Mutating an antibody Fv against a Thalassotalea CoA-binding protein

The target was a CoA-binding protein from Thalassotalea: MQDIIDTLKQVKTIALLGASDKPQRASHRVMAYLQQQGYRVLPVNPQLAGQTLHNEMVFASLADVVANISEPIDMVDVFRLPKYLAEIVEQCHTLAIGIIWTQLGVVDADAQALAQQYGIDMIVDRCPKIDIPTLQSQGLLSEPVHG

The starting Fv, with its heavy chain (HC) and light chain (LC) each numbered sequentially: VH: QVQLQQSGAELVKPGASVKLSCKASGYTDEEDEDYWVKQRPGQGLEWIGEIAFEVGKSNFNEKFKSKATLTVDKSSSTAYMQLSSLTSEDSAVYYCTRDEAFEYWGQGTLVTVSA VL: DIQMTQSPASLSVSVGETVTITCRASENIYMELAWYQQKQGKSPQLLVYAADFLQDGVPSRFSGSGSGTQYSLKINSLQSEDFGSYYCQHIFYKRITFGGGTKLEIK

Structure prediction before any mutation:
């Protein structure tokens, strides 16, 4: 609970894995929502690489984001199948990204154990488009989170 | 554009099994899941379960766990649903869908269970 | 398990009238709700996603609204092609739940 609040306050730049150009996909709407809250959100999808999504260039990989973006990537937001989560943890370890947020249904126990082994903070099976408004209504987060 | 082609109508006897197919053509994502929906005559839609193509892992509505088995053939982009121990309650149209927003639906397969 | 209660079960109306169909969820579904139209003998078709976003190609006389546990589909100036069945659906969980449906018939 408090860890989620502290994370949402301290994170400013997010790489979003599983970005989509389809507005009916949750990743498309969550990206826009996080931008409205004052986060910089860098979309990742190899099939959309080079396109513009919500006024950001889409990158082919997390490594490409780190290579081309001068500010640190504070957190990864995961809209991928659970089977990819261990690989994503390995990538975050290699790229020195210390926080992983997995969206609803993206759960893998081996990946969580690996993240713990590497000292990577993992927020699991949650959506910030649900959590942020709830915490704002309780007076626990600013509106927007980053002004 | 994705199109889903389902297998043809089935007339089967009580106690038998039937295997339905759903083949995708056009662009599909390898992270796709195939979803199955039941509709009995004059009734609403009921979710049966889903299967992820890449790993072959299924999730079911509890009501259907002992009734349905889901499998996939990744090379042909085809999903299968086997219904076992058929009764008259299993007489329905069965739809497959792809995409998490249920944007793409097959044409449906009518299964009729009669003595 | 999220229960979706849809009302009315059927409705008899004339062309040109305005129709509202409602869907109640047993708990907050955070606007992760879709509406489908199904014409006789056809597959369902997506009309509305995320409670109030219109799918491409759907006429503007259709609109969705709601939040929390209460949602509605509104059809303004009903056309003859709008008769059929309408379903709400929670689409956010691994378990997927449809409402019981509303049959819209010509009066």
């Amino acid at each position: 609970m408090q860890d989620i609040i502290d994370t949402l306050k301290q994170v400013k730049t997010i790489a979003l894995l599983g970005a989509s150009d389809k507005p009916q996909r949750a990743s498309h709407r969550v990206m826009a929502y996080l931008q409205q809250q004052g986060y910089r959100v860098l979309p990742v999808n190899p099939q959309l690489a080079g396109q513009t999504l919500h006024n950001e260039m889409v990158f082919a990989s997390l490594a490409d984001v780190v290579a081309n973006i001068s500010e640190p990537i504070d957190m990864v937001d995961v809209f991928r199948l659970p089977k990819y989560l261990a690989e994503i943890v390995e990538q975050c370890h290699t790229l020195a990204i210390g926080i992983i947020w997995t969206q609803l249904g993206v759960v893998d126990a081996d990946a969580q154990a690996l993240a713990q082994q590497y000292g990577i903070d993992m927020i699991v099976d949650r959506c910030p488009k649900i959590d942020i408004p709830t915490l704002q209504s309780q007076g626990l987060l600013s509106e927007p989170v980053h002004g | 554009q994705v199109q889903l082609q389902q297998s043809g109508a089935e007339l089967v006897k009580p106690g038998a099994s039937v295997k339905l197919s759903c083949k995708a053509s056009g662009y599909t994502d390898e992270e796709d899941e195939d979803y199955w929906v039941k509709q009995r005559p004059g009734q609403g839609l009921e979710w049966i379960g889903e299967i992820a193509f890449e790993v072959g892992k299924s999730n079911f509505n509890e009501k259907f766990k002992s009734k349905a088995t889901l499998t996939v053939d990744k090379s042909s982009s085809t999903a299968y649903m086997q219904l076992s121990s058929l009764t008259s309650e299993d007489s329905a149209v069965y739809y497959c869908t792809r995409d998490e927003a249920f944007e793409y639906w097959g044409q449906g397969t009518l299964v009729t269970v009669s003595a | 398990d999220i229960q979706m209660t849809q009302s009315p079960a059927s409705l008899s109306v004339s062309v040109g009238e305005t129709v509202t169909i409602t869907c109640r969820a047993s708990e907050n579904i955070y606007m992760e709700l879709a509406w489908y139209q199904q014409k006789q003998g056809k597959s369902p078709q997506l009309l509305v996603y995320a409670a109030d976003f219109l799918q491409d190609g759907v006429p503007s006389r259709f609109s969705g609204s709601g939040s929390g546990t209460q949602y509605s589909l509104k059809i303004n100036s009903l056309q003859s092609e709008d008769f059929g069945s309408y379903y709400c659906q929670h689409i956010f969980y691994k378990r997927i739940t449809f409402g019981g449906g509303t049959k819209l018939e010509i009066k």

All structures and binding effects here came from computed models of the complex, and none was measured.

1. The first mutation was HC E30→T, at a CDR-H1 glutamate with no consistent target contact. It was predicted to strengthen binding, and the variant became the current lead. The threonine had no consistent partner either, so the contacts did not explain the gain.

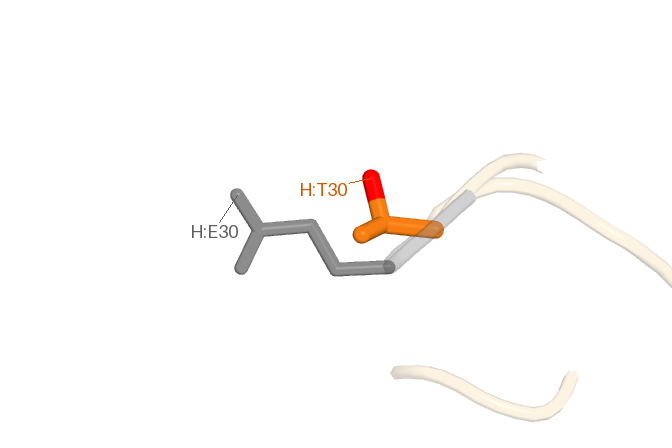
HC E30→T, with the old side chain gray and the new one orange; target residues, blue in close-ups, are too distant to appear here. Throughout, dashed lines are the polar contacts of just the one model drawn; only those that persist from model to model count as bonds in the text.

2. LC F92→L replaced a CDR-L3 phenylalanine that rested against target L104 and I130. Predicted binding weakened, so the phenylalanine stayed. Leucine only grazed target I130 and no longer reached L104, suggesting that this hydrophobic patch needed the broader ring to span it.

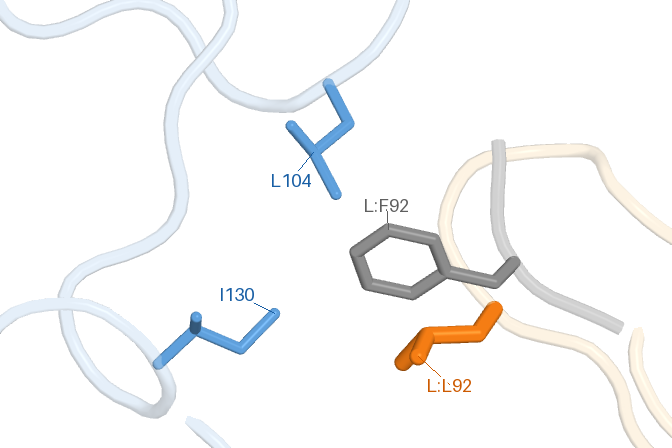
LC F92→L beside target L104 and I130.

3. LC Y49→P + LC Y93→S removed a framework tyrosine lying against target P23 and Q24, and a CDR-L3 tyrosine lying against target L104 and G105. The pair was predicted to weaken binding and was dropped. The Fv could no longer be placed reliably on the target. Lost packing or backbone strain from proline could have been responsible, but the mutations were not tested separately.

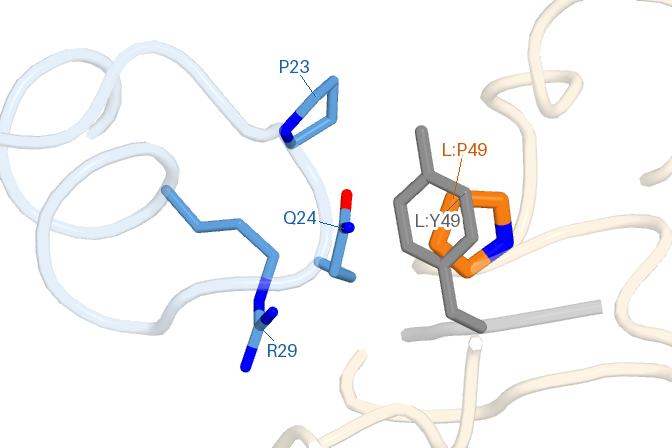
LC Y49→P with target P23, Q24 and R29.

4. HC E54→Y + HC E103→H exchanged two acids. The first, in CDR-H2, packed and formed a salt bridge with target K83, while the second, in CDR-H3, brushed target K22 and Q24. Modelled binding weakened sharply, and the current lead stood. No dependable binding mode emerged, though giving up negative charge beside target lysines was a plausible cause.

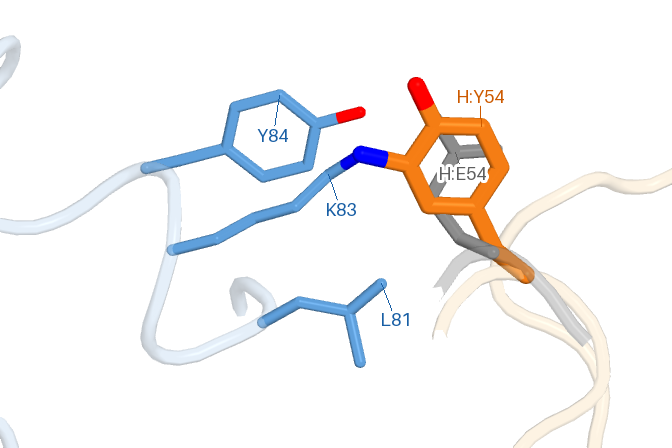
HC E54→Y with target L81, K83 and Y84.

5. HC D29→Y + HC E33→F put aromatics in place of two CDR-H1 acids. The aspartate had formed a salt bridge with target R25, and the glutamate had no lasting contact. This step was predicted to strengthen binding greatly, and both mutations were carried forward. HC Y29 packed against target K22, while HC F33 found no regular partner. Elsewhere, HC T30 gained a backbone hydrogen bond to target R25, and HC E103 gained a salt bridge with target K22 and packing against Q24. The loops may have settled into a better fit that outweighed the lost salt bridge, but neither mutation could be credited alone.

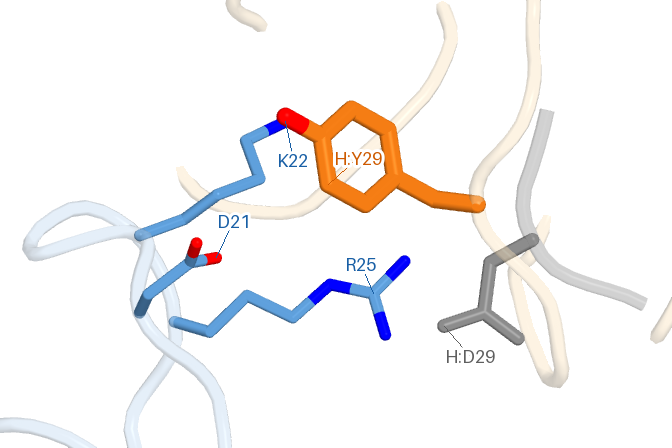
HC D29→Y near target D21, K22 and R25.

6. HC V55→K + LC Y49→W changed a CDR-H2 valine touching target K83 and the framework tyrosine on target P23 and Q24. Computed binding was much weaker, so neither was kept. The model gave no trustworthy arrangement to inspect. The new lysine may have repelled target K83, or tryptophan may have fitted the tyrosine's space poorly.

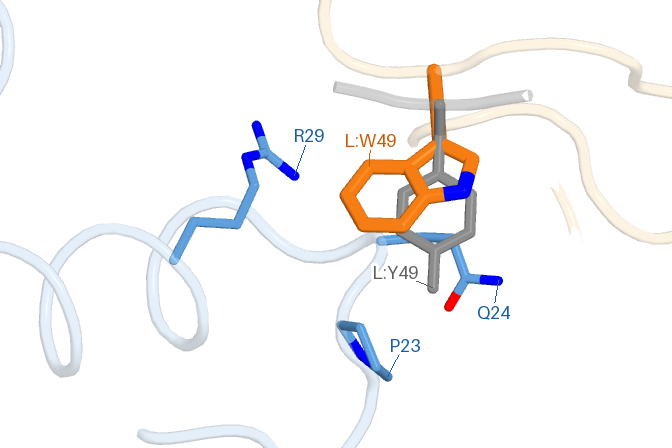
LC Y49→W with target P23, Q24 and R29.

7. LC Y49→Q changed only the tyrosine that contacted target P23 and Q24. It was predicted to weaken binding severely and was discarded. The Fv's position became uncertain, but this single mutation showed that the site mattered in its own right. Aromatic rings often stack well on proline, and the particular shape of tyrosine probably offered a fit that glutamine could not reproduce.

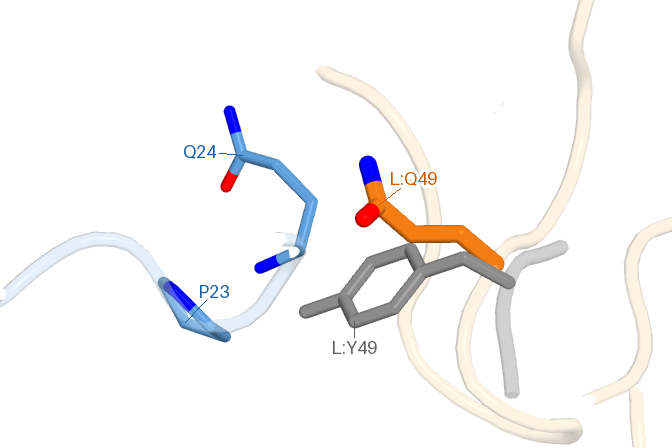
LC Y49→Q beside target P23 and Q24.

8. Next came LC Y30→L + LC A50→Y. The CDR-L1 tyrosine had packed against target I130 and made a backbone hydrogen bond to K129, while the CDR-L2 alanine sat against target R29. Predicted binding fell steeply, leaving the current lead unchanged. LC L30 kept the backbone bond and met target Y33, K129 and P133, and LC Y50 lay against target R29 and hydrogen-bonded to K129. However, the Fv shifted. Although LC E32 and LC F53 also gained packing, HC T30 lost its bond to target R25, and HC E31 lost its salt bridge and packing with target R80. The new LC contacts apparently came at the expense of more valuable HC ones.

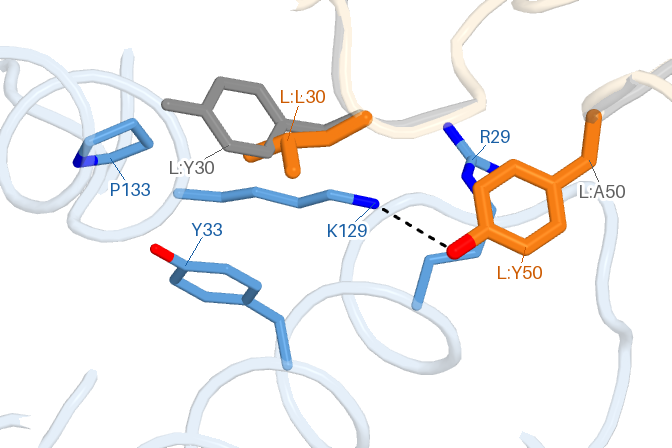
LC Y30→L + LC A50→Y with target R29, Y33, K129 and P133, the earlier binder overlaid on the new pose.

9. HC D32→G + HC A101→F altered two lightly engaged residues, a CDR-H1 aspartate skimming target R25 and a CDR-H3 alanine skimming target Q24. The combination was predicted to weaken binding markedly and was set aside. Glycine made no stable contact, while phenylalanine packed against target Q24 and R29, and LC Y30 reached target P133. Yet the bond from HC T30 to target R25 disappeared again, as did the salt bridge from HC E31 to target R80 and its packing on Y84. Added bulk or a more flexible loop could have unseated CDR-H1.

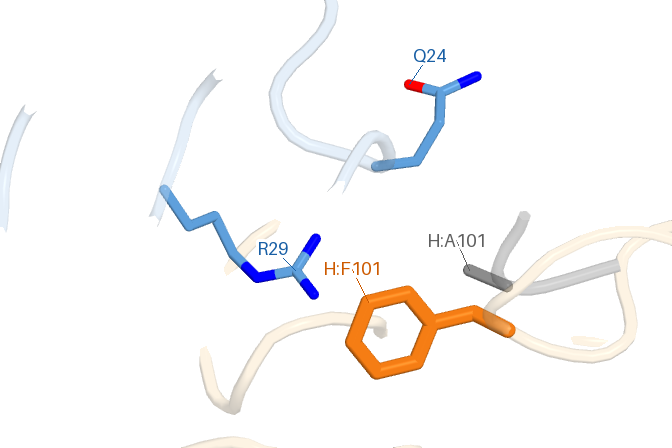
HC A101→F beside target Q24 and R29.

10. HC T28→P + LC E32→D replaced a CDR-H1 threonine without a steady partner and a CDR-L1 glutamate salt-bridged to target R29 and K129. Binding weakened greatly in the prediction, and the pair was rejected. No reliable complex was obtained. Aspartate retained the charge but may have been too short for those bridges, or proline may have distorted CDR-H1.

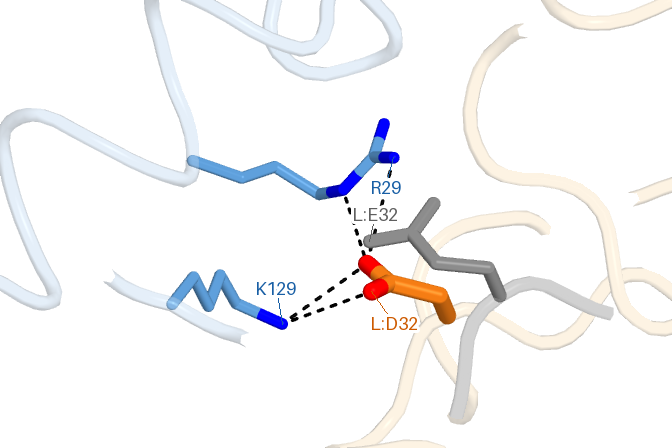
LC E32→D with target R29 and K129.

11. HC E31→Y + HC A101→T came next. The CDR-H1 glutamate had nestled against target R80, L81 and Y84, with a salt bridge to R80 and a hydrogen bond to the L81 backbone. The alanine only grazed target Q24. The step was predicted to weaken binding substantially and was not retained. With the binding mode unresolved, loss of the glutamate's polar network was a likely explanation, though the threonine could also have contributed.

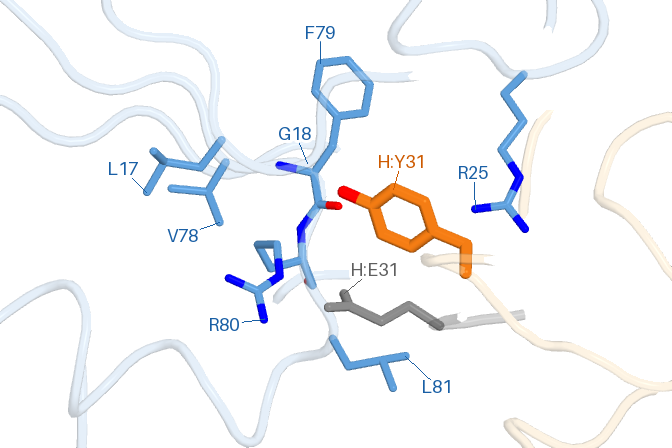
HC E31→Y, overlaid on the earlier design's pose, with target residues including R25, F79, R80 and L81.

12. HC T30→S + LC Y49→R changed the threonine with a backbone hydrogen bond to target R25 and the tyrosine against target P23 and Q24. Predicted binding was far weaker, so the current lead held. The Fv again had no well-defined placement. Serine could in principle keep a backbone bond, whereas arginine removed the ring and brought positive charge toward a basic surface, but their effects were not separated.

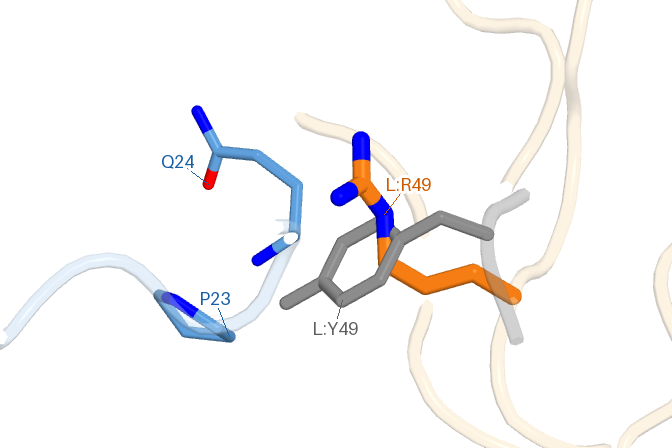
LC Y49→R beside target P23 and Q24.

13. LC Y30→F + LC F53→L took the hydroxyl off the tyrosine contacting target K129 and I130, and replaced a CDR-L2 phenylalanine that had no persistent contact. Together they were predicted to strengthen binding, and both entered the current lead. LC F30 preserved the backbone bond to target K129 and the packing on I130, and added P133. LC L53 lightly touched target R29. A less polar ring may have suited that hydrophobic stretch of helix, although the leucine's share was unknown.

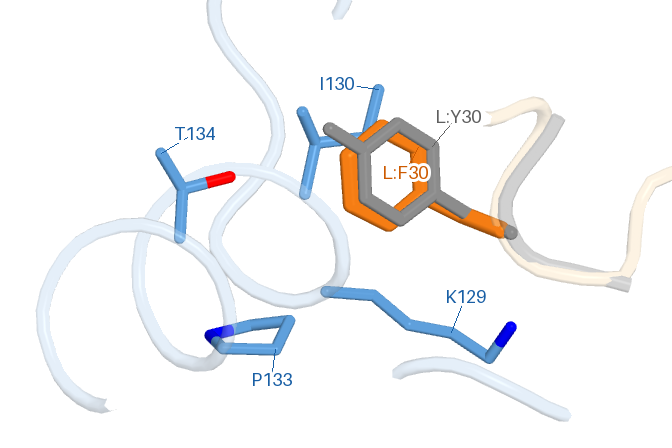
LC Y30→F with target K129, I130, P133 and T134.

14. LC D52→N + LC Y93→L neutralized a CDR-L2 aspartate with no regular target partner and replaced the tyrosine on target L104 and G105. Modelled binding strengthened, and both mutations were kept. LC N52 remained unengaged, while LC L93 packed against target A26 and L104. Nearby, LC F92 gained contact with target V30, LC K94 with target G105, and LC R95 with target L104. A smaller hydrophobic side chain may have let CDR-L3 sit closer, though an indirect effect of the asparagine remained possible.

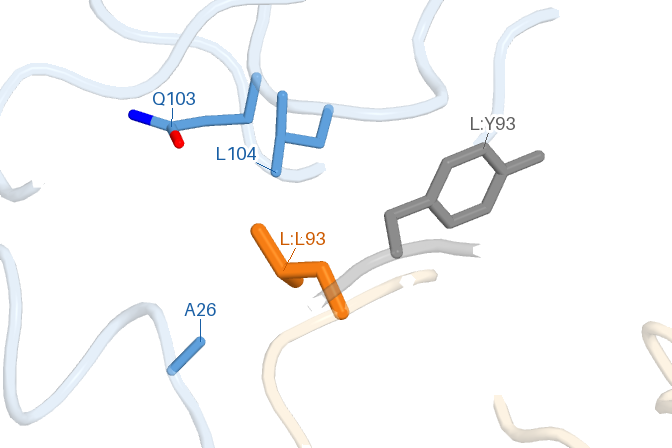
LC Y93→L with target A26, Q103 and L104, the earlier binder overlaid on the new pose.

The best design overall carried HC D29→Y + HC E30→T + HC E33→F + LC Y30→F + LC D52→N + LC F53→L + LC Y93→L, and was predicted to bind far more strongly than the start.

Its sequence was: VH: QVQLQQSGAELVKPGASVKLSCKASGYTYTEDFDYWVKQRPGQGLEWIGEIAFEVGKSNFNEKFKSKATLTVDKSSSTAYMQLSSLTSEDSAVYYCTRDEAFEYWGQGTLVTVSA VL: DIQMTQSPASLSVSVGETVTITCRASENIFMELAWYQQKQGKSPQLLVYAANLLQDGVPSRFSGSGSGTQYSLKINSLQSEDFGSYYCQHIFLKRITFGGGTKLEIK

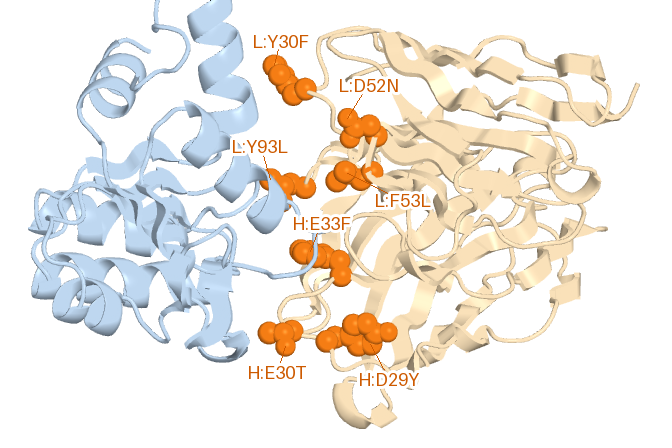
The final complex, with the target pale blue, the binder pale orange and side chains differing from the start as orange spheres.

Against this target, the predictions favored well-placed acids facing its basic residues: HC E31 at target R80, HC E54 at K83, HC D99 at K22 and R25, HC E103 at K22, and LC E32 at R29 and K129. A backbone hydrogen bond from HC T30 to target R25 accompanied these. Placement seemed to matter more than total charge, since every improvement in CDR-H1 removed acid residues.

For packing, the models favored tyrosine at LC 49 against target P23 and Q24, phenylalanine at LC 92 across target L104 and I130, phenylalanine at LC 30 on target I130 and P133, and leucine at LC 93 on target A26 and L104. The clearest things to avoid were replacing LC Y49 and shrinking LC F92. Paired mutations also argued, less directly, against removing or shortening the salt-bridging glutamates, putting lysine at HC 55, or enlarging LC A50 and HC A101. New contacts did not improve predicted binding when CDR-H1 lost its hold on target R25 and R80.